The binder, an antibody Fv, covered a patch made of two strands, the loop beside them and a short helix on a YbaB/EbfC family DNA-binding protein from Nonomuraea deserti. The surface was rich in arginine and glutamate. Every structure and binding effect described here came from a prediction model, and none was measured. Residues are numbered sequentially along each chain, not by an antibody scheme.

Target sequence, possibly a single domain of the protein: MAVSEPDAAIGRLESLTGTGESPGGRARAVVSAGGLVEEISLGPRAMRMTSQELTAEVLAAVEGARTDERRKAQQVMSEALGEAIAPDELDPDKVAARLARMLASVEALRPSGQV

Starting Fv: VH: QVQLQESGPGLVKPSETLSLTCTVSGGSISESLEEWGWIRQPPGKGLEWIGSIDNRGSTEYNPSLKSRVTISVDTSKNQFSLKMNSMTAADTAVYYCAREPEITIRLGLLTDGEPFDYWGQGTLVTVSS VL: QSALTQPPSVSGAPGQRVAISCTGSSANIGAGRGVHWYQQLPRTAPKLLIYGNSNRPSGVPDRFSGSQSGTSASLVITGLQPEDEADYFCQSWDSSLKALVFGTGTKVTVL

Here is the predicted structure of the unmutated complex.
């Protein structure tokens, strides 16, 4: 038997990134699985903003990146499970718990008890 | 590897409009937070920023020139352009296009890559009757 | 009336040290806007030499260094070489003028 689809889906979800830009295009963010901010990029005008303005730009870019990551994760899960998954079901904690349950089910069937 | 090249007429009559184009190669205008600027230098004198544009068409202009300057971008041609109205002899200068870099901060690393500032070779524009 | 003022010229013999000042104000260098430096060899376009006060781009020799203090910045060239003969410009953002501003320029002559 080949590697199970749940193991492949976990690997794809763990390697996903989301990207987003602030509405004005002054900041871009990259987030990894679980919503961790990996990268912030700033354009030339961002370096001249007040701290309050820059914070708003960065937060908007991060939120966009998290939305993009959730959309990609939904697509991966839909492909792996053969069904549509709502974006709010892709909360990192919920996804981890769901994948852990899937992996535990597979593990119960394996002779070695390994994933 | 990014290269910029100015093109346009080298001679403009007083009161007429200067029109220059900068062609970007070895990189893409549409895929970055970088901005694209026009700077000029009168012969034997210093540098003056004219204005800059992002890939969405948002502009910033030197307020001393703003009333007669228009910068535009065409991402499908990987080009950006300068129009300057009401040219006078005082506008005789070498006109440069240049890139304003973005800065990237990565978690666990302070920077990933250095900012670049690539310039075109410049084009002399003479305003004369 | 330049927002950033530089000495018109400095000179030195090969191997010596020269320093170029860039004097600004609380609206530009003093606001922490970062100072960039450009080298312009005769009849060529400017080339980025130093960015963000003190950082060297790849390919710029370590004999070039930059610093900032208060409302002023400085470019130092050690081990001066004949090919360093050029014009040097500082650059920053001025929040009062709402413009990118260049310094008045300094001609470095190698004797």
């Amino acid at each position: 038997m080949a590697v199970s689809e749940p193991d492949a889906a976990i690997g794809r979800l763990e390697s996903l990134t989301g990207t987003g830009e602030s509405p004005g295009g002054r900041a871009r963010a990259v987030v990894s699985a679980g919503g961790l901010v990996e990268e912030i990029s700033l354009g030339p005008r961002a370096m001249r903003m007040t701290s309050q303005e820059l914070t708003a730009e960065v937060l908007a870019a991060v939120e966009g990146a998290r939305t993009d990551e959730r959309r990609k994760a939904q697509q991966v899960m839909s492909e792996a499970l053969g069904e549509a998954i709502a974006p709010d079901e892709l909360d990192p904690d919920k996804v981890a718990a769901r994948l852990a349950r899937m992996l535990a089910s597979v593990e119960a069937l394996r002779p070695s008890g390994q994933v | 590897q990014v290269q910029l090249q100015e093109s346009g007429p080298g001679l403009v009559k007083p009161s007429e409009t200067l029109s220059l184009t900068c062609t970007v190669s070895g990189g893409s205008i549409s895929e970055s937070l970088e901005e694209w600027g026009w700077i000029r230098q009168p012969p034997g004198k210093g540098l003056e920023w004219i204005g800059s544009i992002d890939n969405r068409g948002s502009t910033e202009y030197n307020p001393s020139l703003k009333s007669r300057v228009t910068i535009s971008v065409d991402t499908s041609k990987n080009q950006f352009s300068l129009k300057m109205n009401s040219m006078t002899a005082a506008d005789t200068a070498v006109y440069y296009c240049a890139r304003e870099p973005e800065i990237t901060i990565r978690l666990g690393l302070l920077t990933d890559g250095e900012p670049f500032d690539y310039w075109g070779q410049g084009t002399l524009v003479t305003v004369s009757s | 009336q330049s927002a950033l003022t530089q000495p018109p010229s400095v000179s030195g013999a090969p191997g010596q040290r020269v320093a170029i000042s860039c004097t600004g104000s609380s609206a530009n260098i003093g606001a922490g806007r970062g100072v960039h430096w450009y080298q312009q060899l005769p009849r060529t376009a400017p080339k980025l030499l130093i960015y963000g006060n003190s950082n060297r781009p790849s390919g710029v020799p370590d004999r070039f260094s930059g610093s900032q203090s208060g409302t002023s910045a400085s470019l130092v060239i050690t081990g001066l070489q004949p090919e360093d003969e050029a014009d040097y410009f500082c650059q920053s953002w001025d929040s009062s003028l709402k413009a990118l501003v260049f310094g008045t320029g300094t001609k470095v002559t190698v004797l």

In the starting model, heavy-chain I103, I105 and L107 of CDR-H3 made backbone hydrogen bonds with target L42, I40 and E38, much as one strand pairs with another. Heavy-chain L33 of CDR-H1 lay across target A27, R28 and S41 through G43. Heavy-chain E35, D54, E60 and E102 formed salt bridges with the target's arginines R26, R28, R45 and R48, while heavy-chain R56 paired with target E21. Light-chain W93 rested against target R48. Each mutant was built on the best design so far, the incumbent, and compared with it.

The first mutant, bearing light-chain R33→Y in CDR-L1, was predicted to stick to the target about as well as the incumbent. The arginine had only grazed target M47, R48 and M49, and the tyrosine instead brushed P111 and Q114 in the target's tail. Neither side chain had much hold, which may explain why losing the charge mattered so little. The edit was not kept.

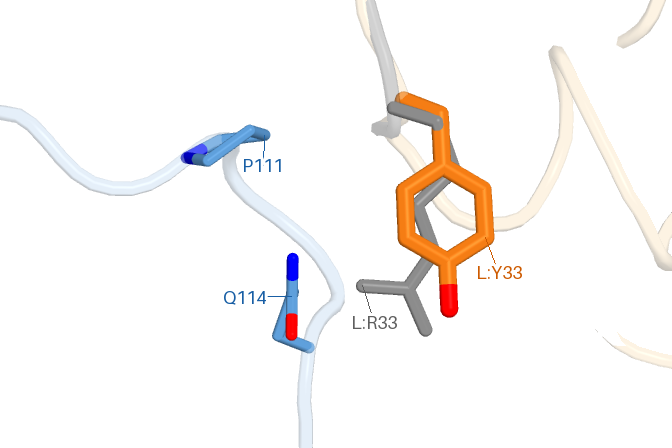
Light-chain R33→Y near target P111 and Q114, with the old binder laid onto the new pose, the old side chain gray, the new one orange and target residues blue. These views use one predicted model apiece and draw its polar contacts as dashes; the discussion ignores those that don't recur across predictions.

With heavy-chain T59→L and E60→I included, both in CDR-H2, the binder was expected to underperform the incumbent. Position 59 stayed at the fringe of target R45. Isoleucine at 60 still lay against R45 but could not make the glutamate's salt bridges to target R45 and R48. Heavy-chain E100 picked up a bridge to R48, apparently without making up the difference. Losing an acid between arginines was the likelier cause, although the edits were not separated. Both were dropped.

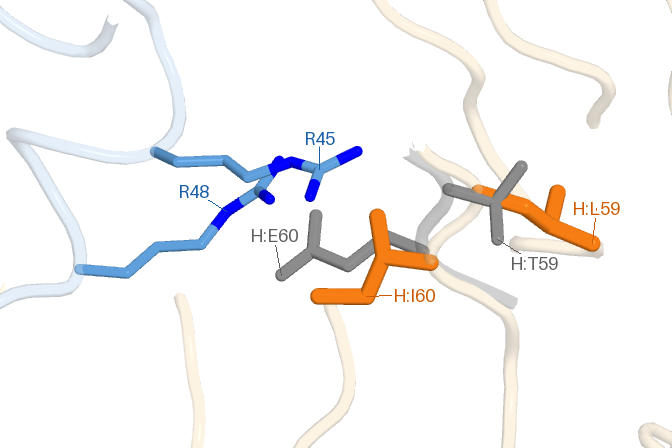
Heavy-chain T59→L and E60→I with target R45 and R48.

Carrying heavy-chain E35→Y and light-chain W93→Y, the modelled complex appeared far less stable than the incumbent. The glutamate in CDR-H1 had bridged target R26 and R45 and leaned on P44, and the tryptophan in CDR-L3 had offered a broad ring to target R48. The mutant could not be placed reliably on the target, so there were no new contacts to read. A bulky neutral ring in place of the acid, or a smaller ring against R48, could each have done harm. Neither edit was kept.

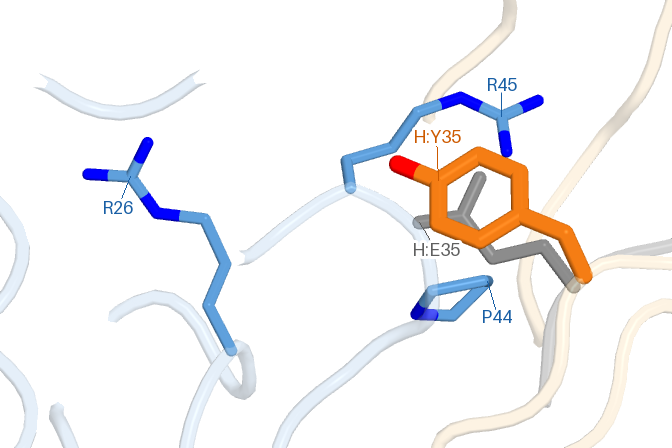
Heavy-chain E35→Y with target R26, P44 and R45.

Heavy-chain E34→D was assessed next, and the binder outperformed the incumbent in the prediction. This CDR-H1 position made no lasting contact with the target as either acid. The only new contact was elsewhere, between heavy-chain R56 and target G25. The shorter side chain may have adjusted the loop that carried heavy-chain L33 and E35, but the contacts did not really explain the gain. This mutant became the incumbent.

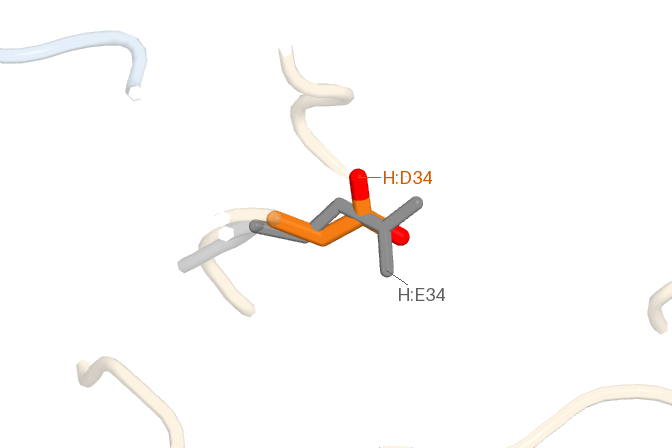
Heavy-chain E34→D, with no target residue near enough to draw.

Heavy-chain D54→I and T59→S, checked in silico, looked like a downgrade. The aspartate in CDR-H2 had formed a salt bridge with target R26, whereas isoleucine only skimmed target G24 through R26 and R45. Heavy-chain L33 also lost its contact with target G43. Serine at 59 remained as peripheral as threonine. A hydrophobic group facing an arginine on a polar loop was the more plausible problem, though the pairing left that unproven. The incumbent stood.

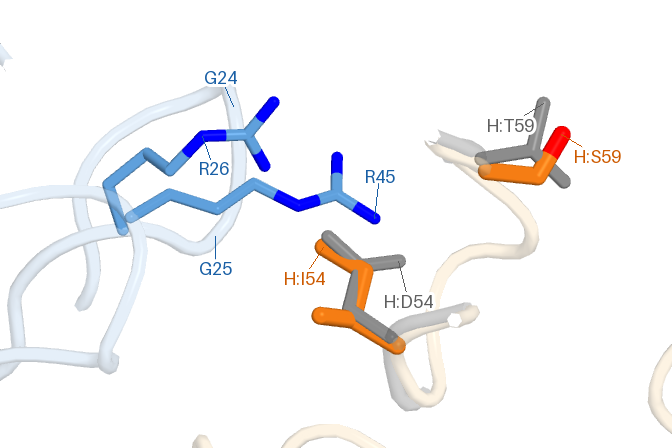
Heavy-chain D54→I and T59→S with target G24, G25, R26 and R45, the old binder laid onto the new pose.

Predicted binding after heavy-chain T59→K was about the same. Where threonine had been marginal, the lysine made a backbone hydrogen bond with target R45. The position seemed to tolerate a long, positive side chain even near an arginine, perhaps because the side chain itself contributed little to the interface. Threonine was retained.

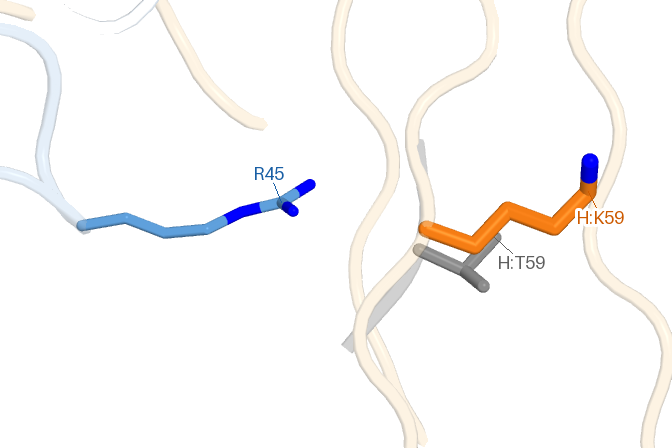
Heavy-chain T59→K with target R45.

The binder bearing heavy-chain T59→S and E100→K was predicted to hold the target less well than the incumbent. Serine again did little at target R45. Lysine at 100, in CDR-H3, kept the contact with target P44 but put a positive charge close to target R48. The neighbourhood shifted too. Heavy-chain D54 lost its bridge to target R26, and the hydrogen bond to target S41 passed from heavy-chain T104 to E102, which now sat near the like charge of target E39. Heavy-chain I105 gained contact with target I40. Charge repulsion was a reasonable reading of the loss, though E100→K was not tested alone. Both edits were discarded.

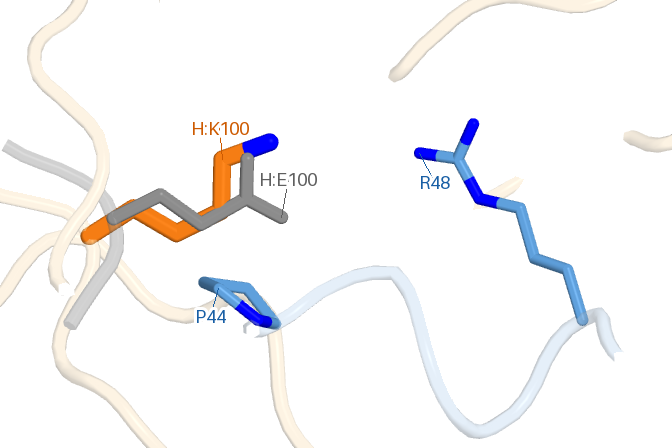
Heavy-chain E100→K with target P44 and R48.

With heavy-chain E35→D and N55→Y included, the binder was expected to outbind the incumbent. The shorter acid at 35 gave up the bridge to target R26 but kept the bridge to R45 and its fit against P44 and R45. In CDR-H2, asparagine 55 had made no consistent contact, while tyrosine reached target E21, lying against it and forming a hydrogen bond. Heavy-chain R56 added a hydrogen bond to the backbone of target S22. A long aromatic side chain with a hydroxyl suits an exposed glutamate, but the gain belonged to the pair. Both edits were carried forward.

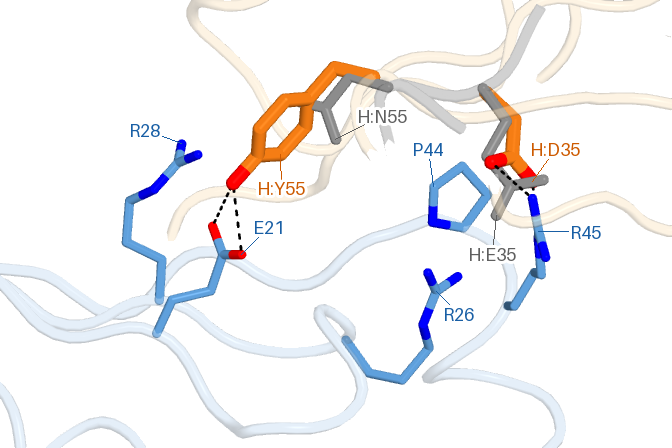
Heavy-chain E35→D and N55→Y with target E21, R26, R28, P44 and R45.

Carrying heavy-chain E31→D and light-chain R33→Y, the predicted complex appeared about as stable as the incumbent. Either acid at 31, in CDR-H1, was only in glancing contact with target R28. The light-chain tyrosine now settled against target R48, which the arginine had merely brushed. Aromatic rings often sit well on arginine, but this contact brought no evident benefit, and neither edit was adopted.

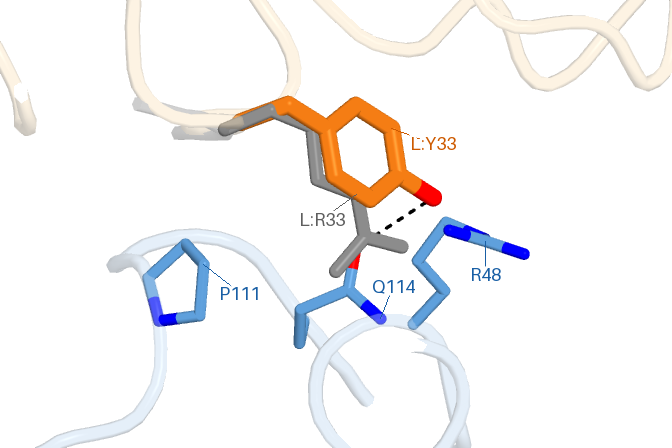
Light-chain R33→Y with target R48, P111 and Q114, the old binder laid onto the new pose.

When heavy-chain E31→D and L109→Q were assessed, the modelled binder performed like the incumbent. Position 31 again stayed at the edge of target R28. Position 109, in CDR-H3, did not engage the target as leucine or as glutamine, which probably explained why a change from hydrophobic to polar passed unnoticed. The incumbent was unchanged.

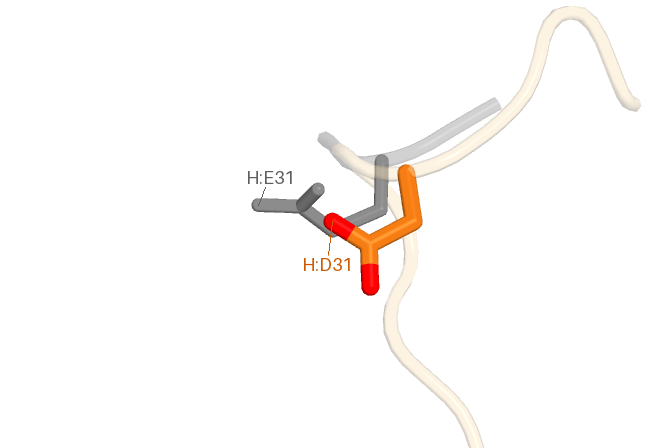
Heavy-chain E31→D, with no target residue within drawing distance.

Checked in silico, heavy-chain D35→S with I105→N looked like a large downgrade. The aspartate had supplied a salt bridge to target R45, and the isoleucine's backbone had bonded to that of target I40. The mutant yielded no trustworthy arrangement of the complex. Serine removed the charge. Asparagine could in principle make the same backbone bond, but it favours strand geometry less than a branched isoleucine does. Either edit might have been responsible, and both were dropped.

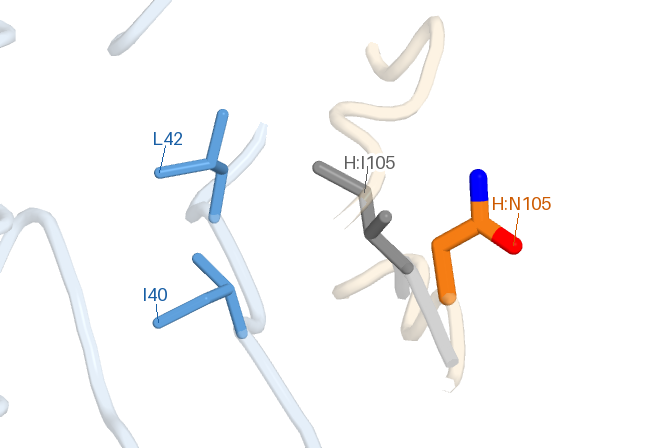
Heavy-chain I105→N with target I40 and L42.

Computed binding after heavy-chain Y55→S and P101→Y was far weaker. Serine still had a hydroxyl but was evidently too short to reach target E21, and both the hydrogen bond and the ring contact disappeared. Position 101 only grazed target P44 before and after, although removing a proline may have loosened CDR-H3. The result fitted a useful role for Y55 without isolating it. Neither edit was kept.

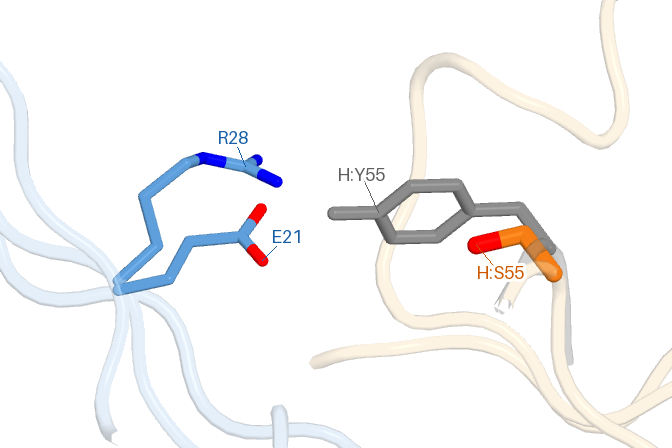
Heavy-chain Y55→S with target E21 and R28.

The binder bearing light-chain R33→Y alone, this time on the incumbent with heavy-chain D34, D35 and Y55, was predicted to stick about as well as that incumbent. The ring again lay against target R48, replacing the arginine's faint contacts with target M47 and R48. With no second edit to mask an effect, this suggested that the added contact was worth little. It was not adopted.

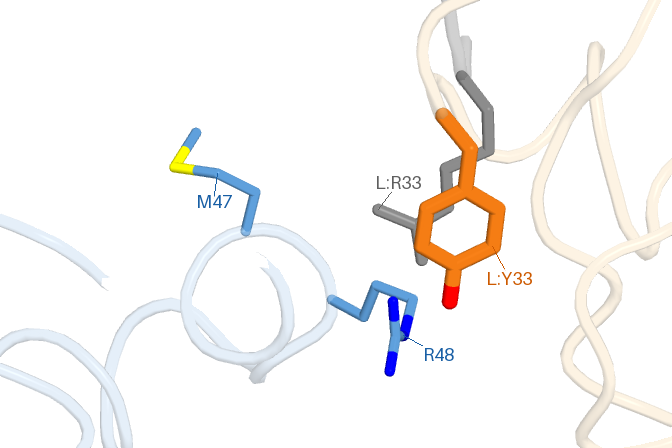
Light-chain R33→Y with target M47 and R48.

With heavy-chain D35→T and D54→E included, the binder was expected to fall far short of the incumbent. Threonine preserved the fit against target P44 and R45 but not the salt bridge. Glutamate at 54 kept the charge yet lost the bridge to target R26 and only skimmed R45. Heavy-chain R56 came away from target G25, and a new backbone hydrogen bond between heavy-chain S52 and target R45 did not compensate. The pair suggested that shape without charge, or charge at a different reach, served these arginines poorly. Both edits were rejected.

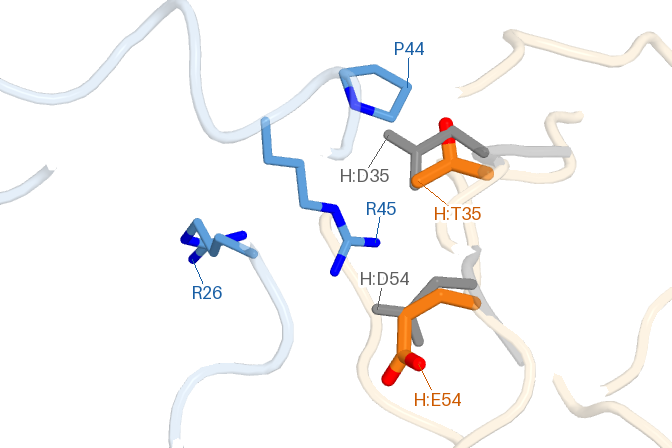
Heavy-chain D35→T and D54→E with target R26, P44 and R45.

Carrying heavy-chain D112→G and light-chain R33→Y, the modelled complex appeared more stable than the incumbent. Position 112, in CDR-H3, had no persistent target contact either way, and the tyrosine only brushed target R48. Since R33→Y alone had made no difference on the same background, the gain pointed to D112→G, by itself or in combination. Glycine might have eased a turn in the long loop, but the contacts offered no explanation. This mutant became the incumbent, with both edits.

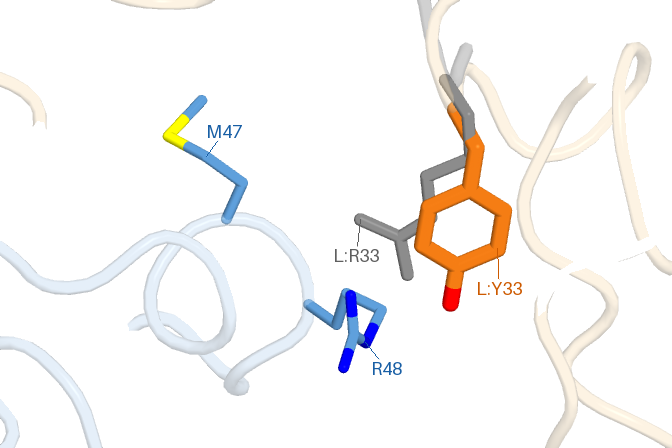
Light-chain R33→Y, here from the pair with heavy-chain D112→G, beside target M47 and R48.

Heavy-chain D35→G and E60→P were assessed together, and the binder underperformed the incumbent in the prediction. Glycine lost the bridge to target R45 and kept only a faint contact with P44. Proline still lay against target R45 but gave up the bridge to R48, which heavy-chain E100 took over. CDR-H2 loosened more widely, with D54 losing its bridge to target R26, Y55 its ring contact with target E21, and S58 its backbone bond to target R45. Removing both acids from this basic patch was the likely cause, perhaps compounded by backbone changes. Neither edit was kept.

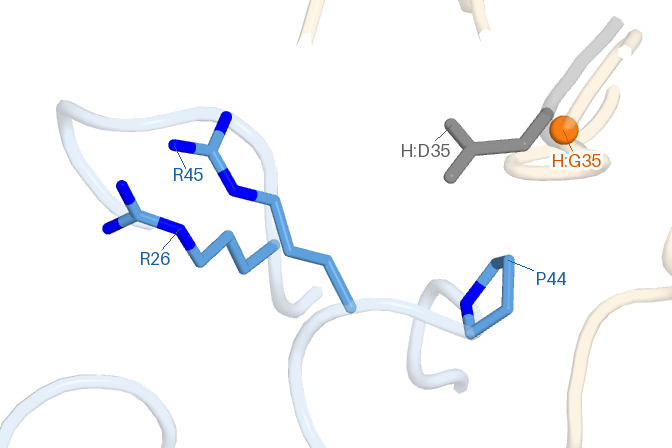
Heavy-chain D35→G with target R26, P44 and R45.

Light-chain Y33→V, checked in silico, looked like a wash. The tyrosine's slight contact with target R48 disappeared, and valine made no regular contact of its own. Arginine, tyrosine and valine had thus behaved much alike here, as expected of a position on the rim of the interface. Tyrosine stayed.

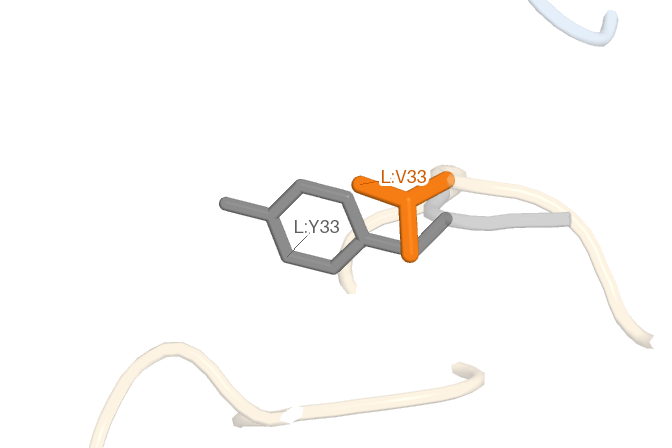
Light-chain Y33→V, the old binder laid onto the new pose, with no target residue close enough to draw.

The best design overall carried heavy-chain E34→D, E35→D, N55→Y and D112→G, together with light-chain R33→Y. It was predicted to bind far better than the starting Fv, and its interface was modelled with confidence.

Final Fv: VH: QVQLQESGPGLVKPSETLSLTCTVSGGSISESLDDWGWIRQPPGKGLEWIGSIDYRGSTEYNPSLKSRVTISVDTSKNQFSLKMNSMTAADTAVYYCAREPEITIRLGLLTGGEPFDYWGQGTLVTVSS VL: QSALTQPPSVSGAPGQRVAISCTGSSANIGAGYGVHWYQQLPRTAPKLLIYGNSNRPSGVPDRFSGSQSGTSASLVITGLQPEDEADYFCQSWDSSLKALVFGTGTKVTVL

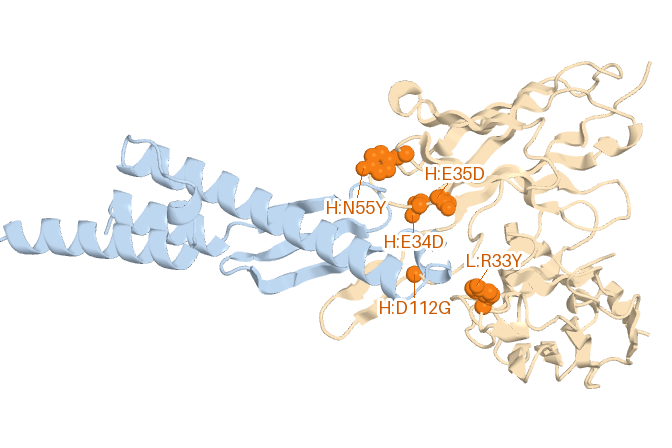
The whole final complex, with the target pale blue, the binder pale orange and the side chains that differ from the start as orange spheres.

Taken together, the predictions favored a binder that met this target's arginines with well-placed acids: heavy-chain D35 for target R45, D54 for R26, E60 for R48 and E102 for R28. At the target's E21 loop they favored a long, hydrogen-bonding aromatic at heavy-chain 55, beside R56. The final interface also rested on backbone pairing of heavy-chain I103 and I105 with target L42 and I40, on hydrophobic heavy-chain L33 across the strands, and on light-chain W93 against target R48. Of these supporting residues, only I105 and W93 were edited, and neither alone.

Away from the contacts, the predictions favored aspartate at heavy-chain 34 and probably glycine at 112, for reasons that remained unclear. Light-chain 33 and heavy-chain 31, 59 and 109 accepted some substitutions with little effect. The changes to avoid, judged from paired edits, were neutral residues at heavy-chain 35, 54 or 60, a longer acid at 54, a positive charge at 100 near target R48, and a short side chain at 55. The mutants that replaced heavy-chain P101, heavy-chain I105 or light-chain W93 also fared badly, so the predictions favored leaving those residues in place.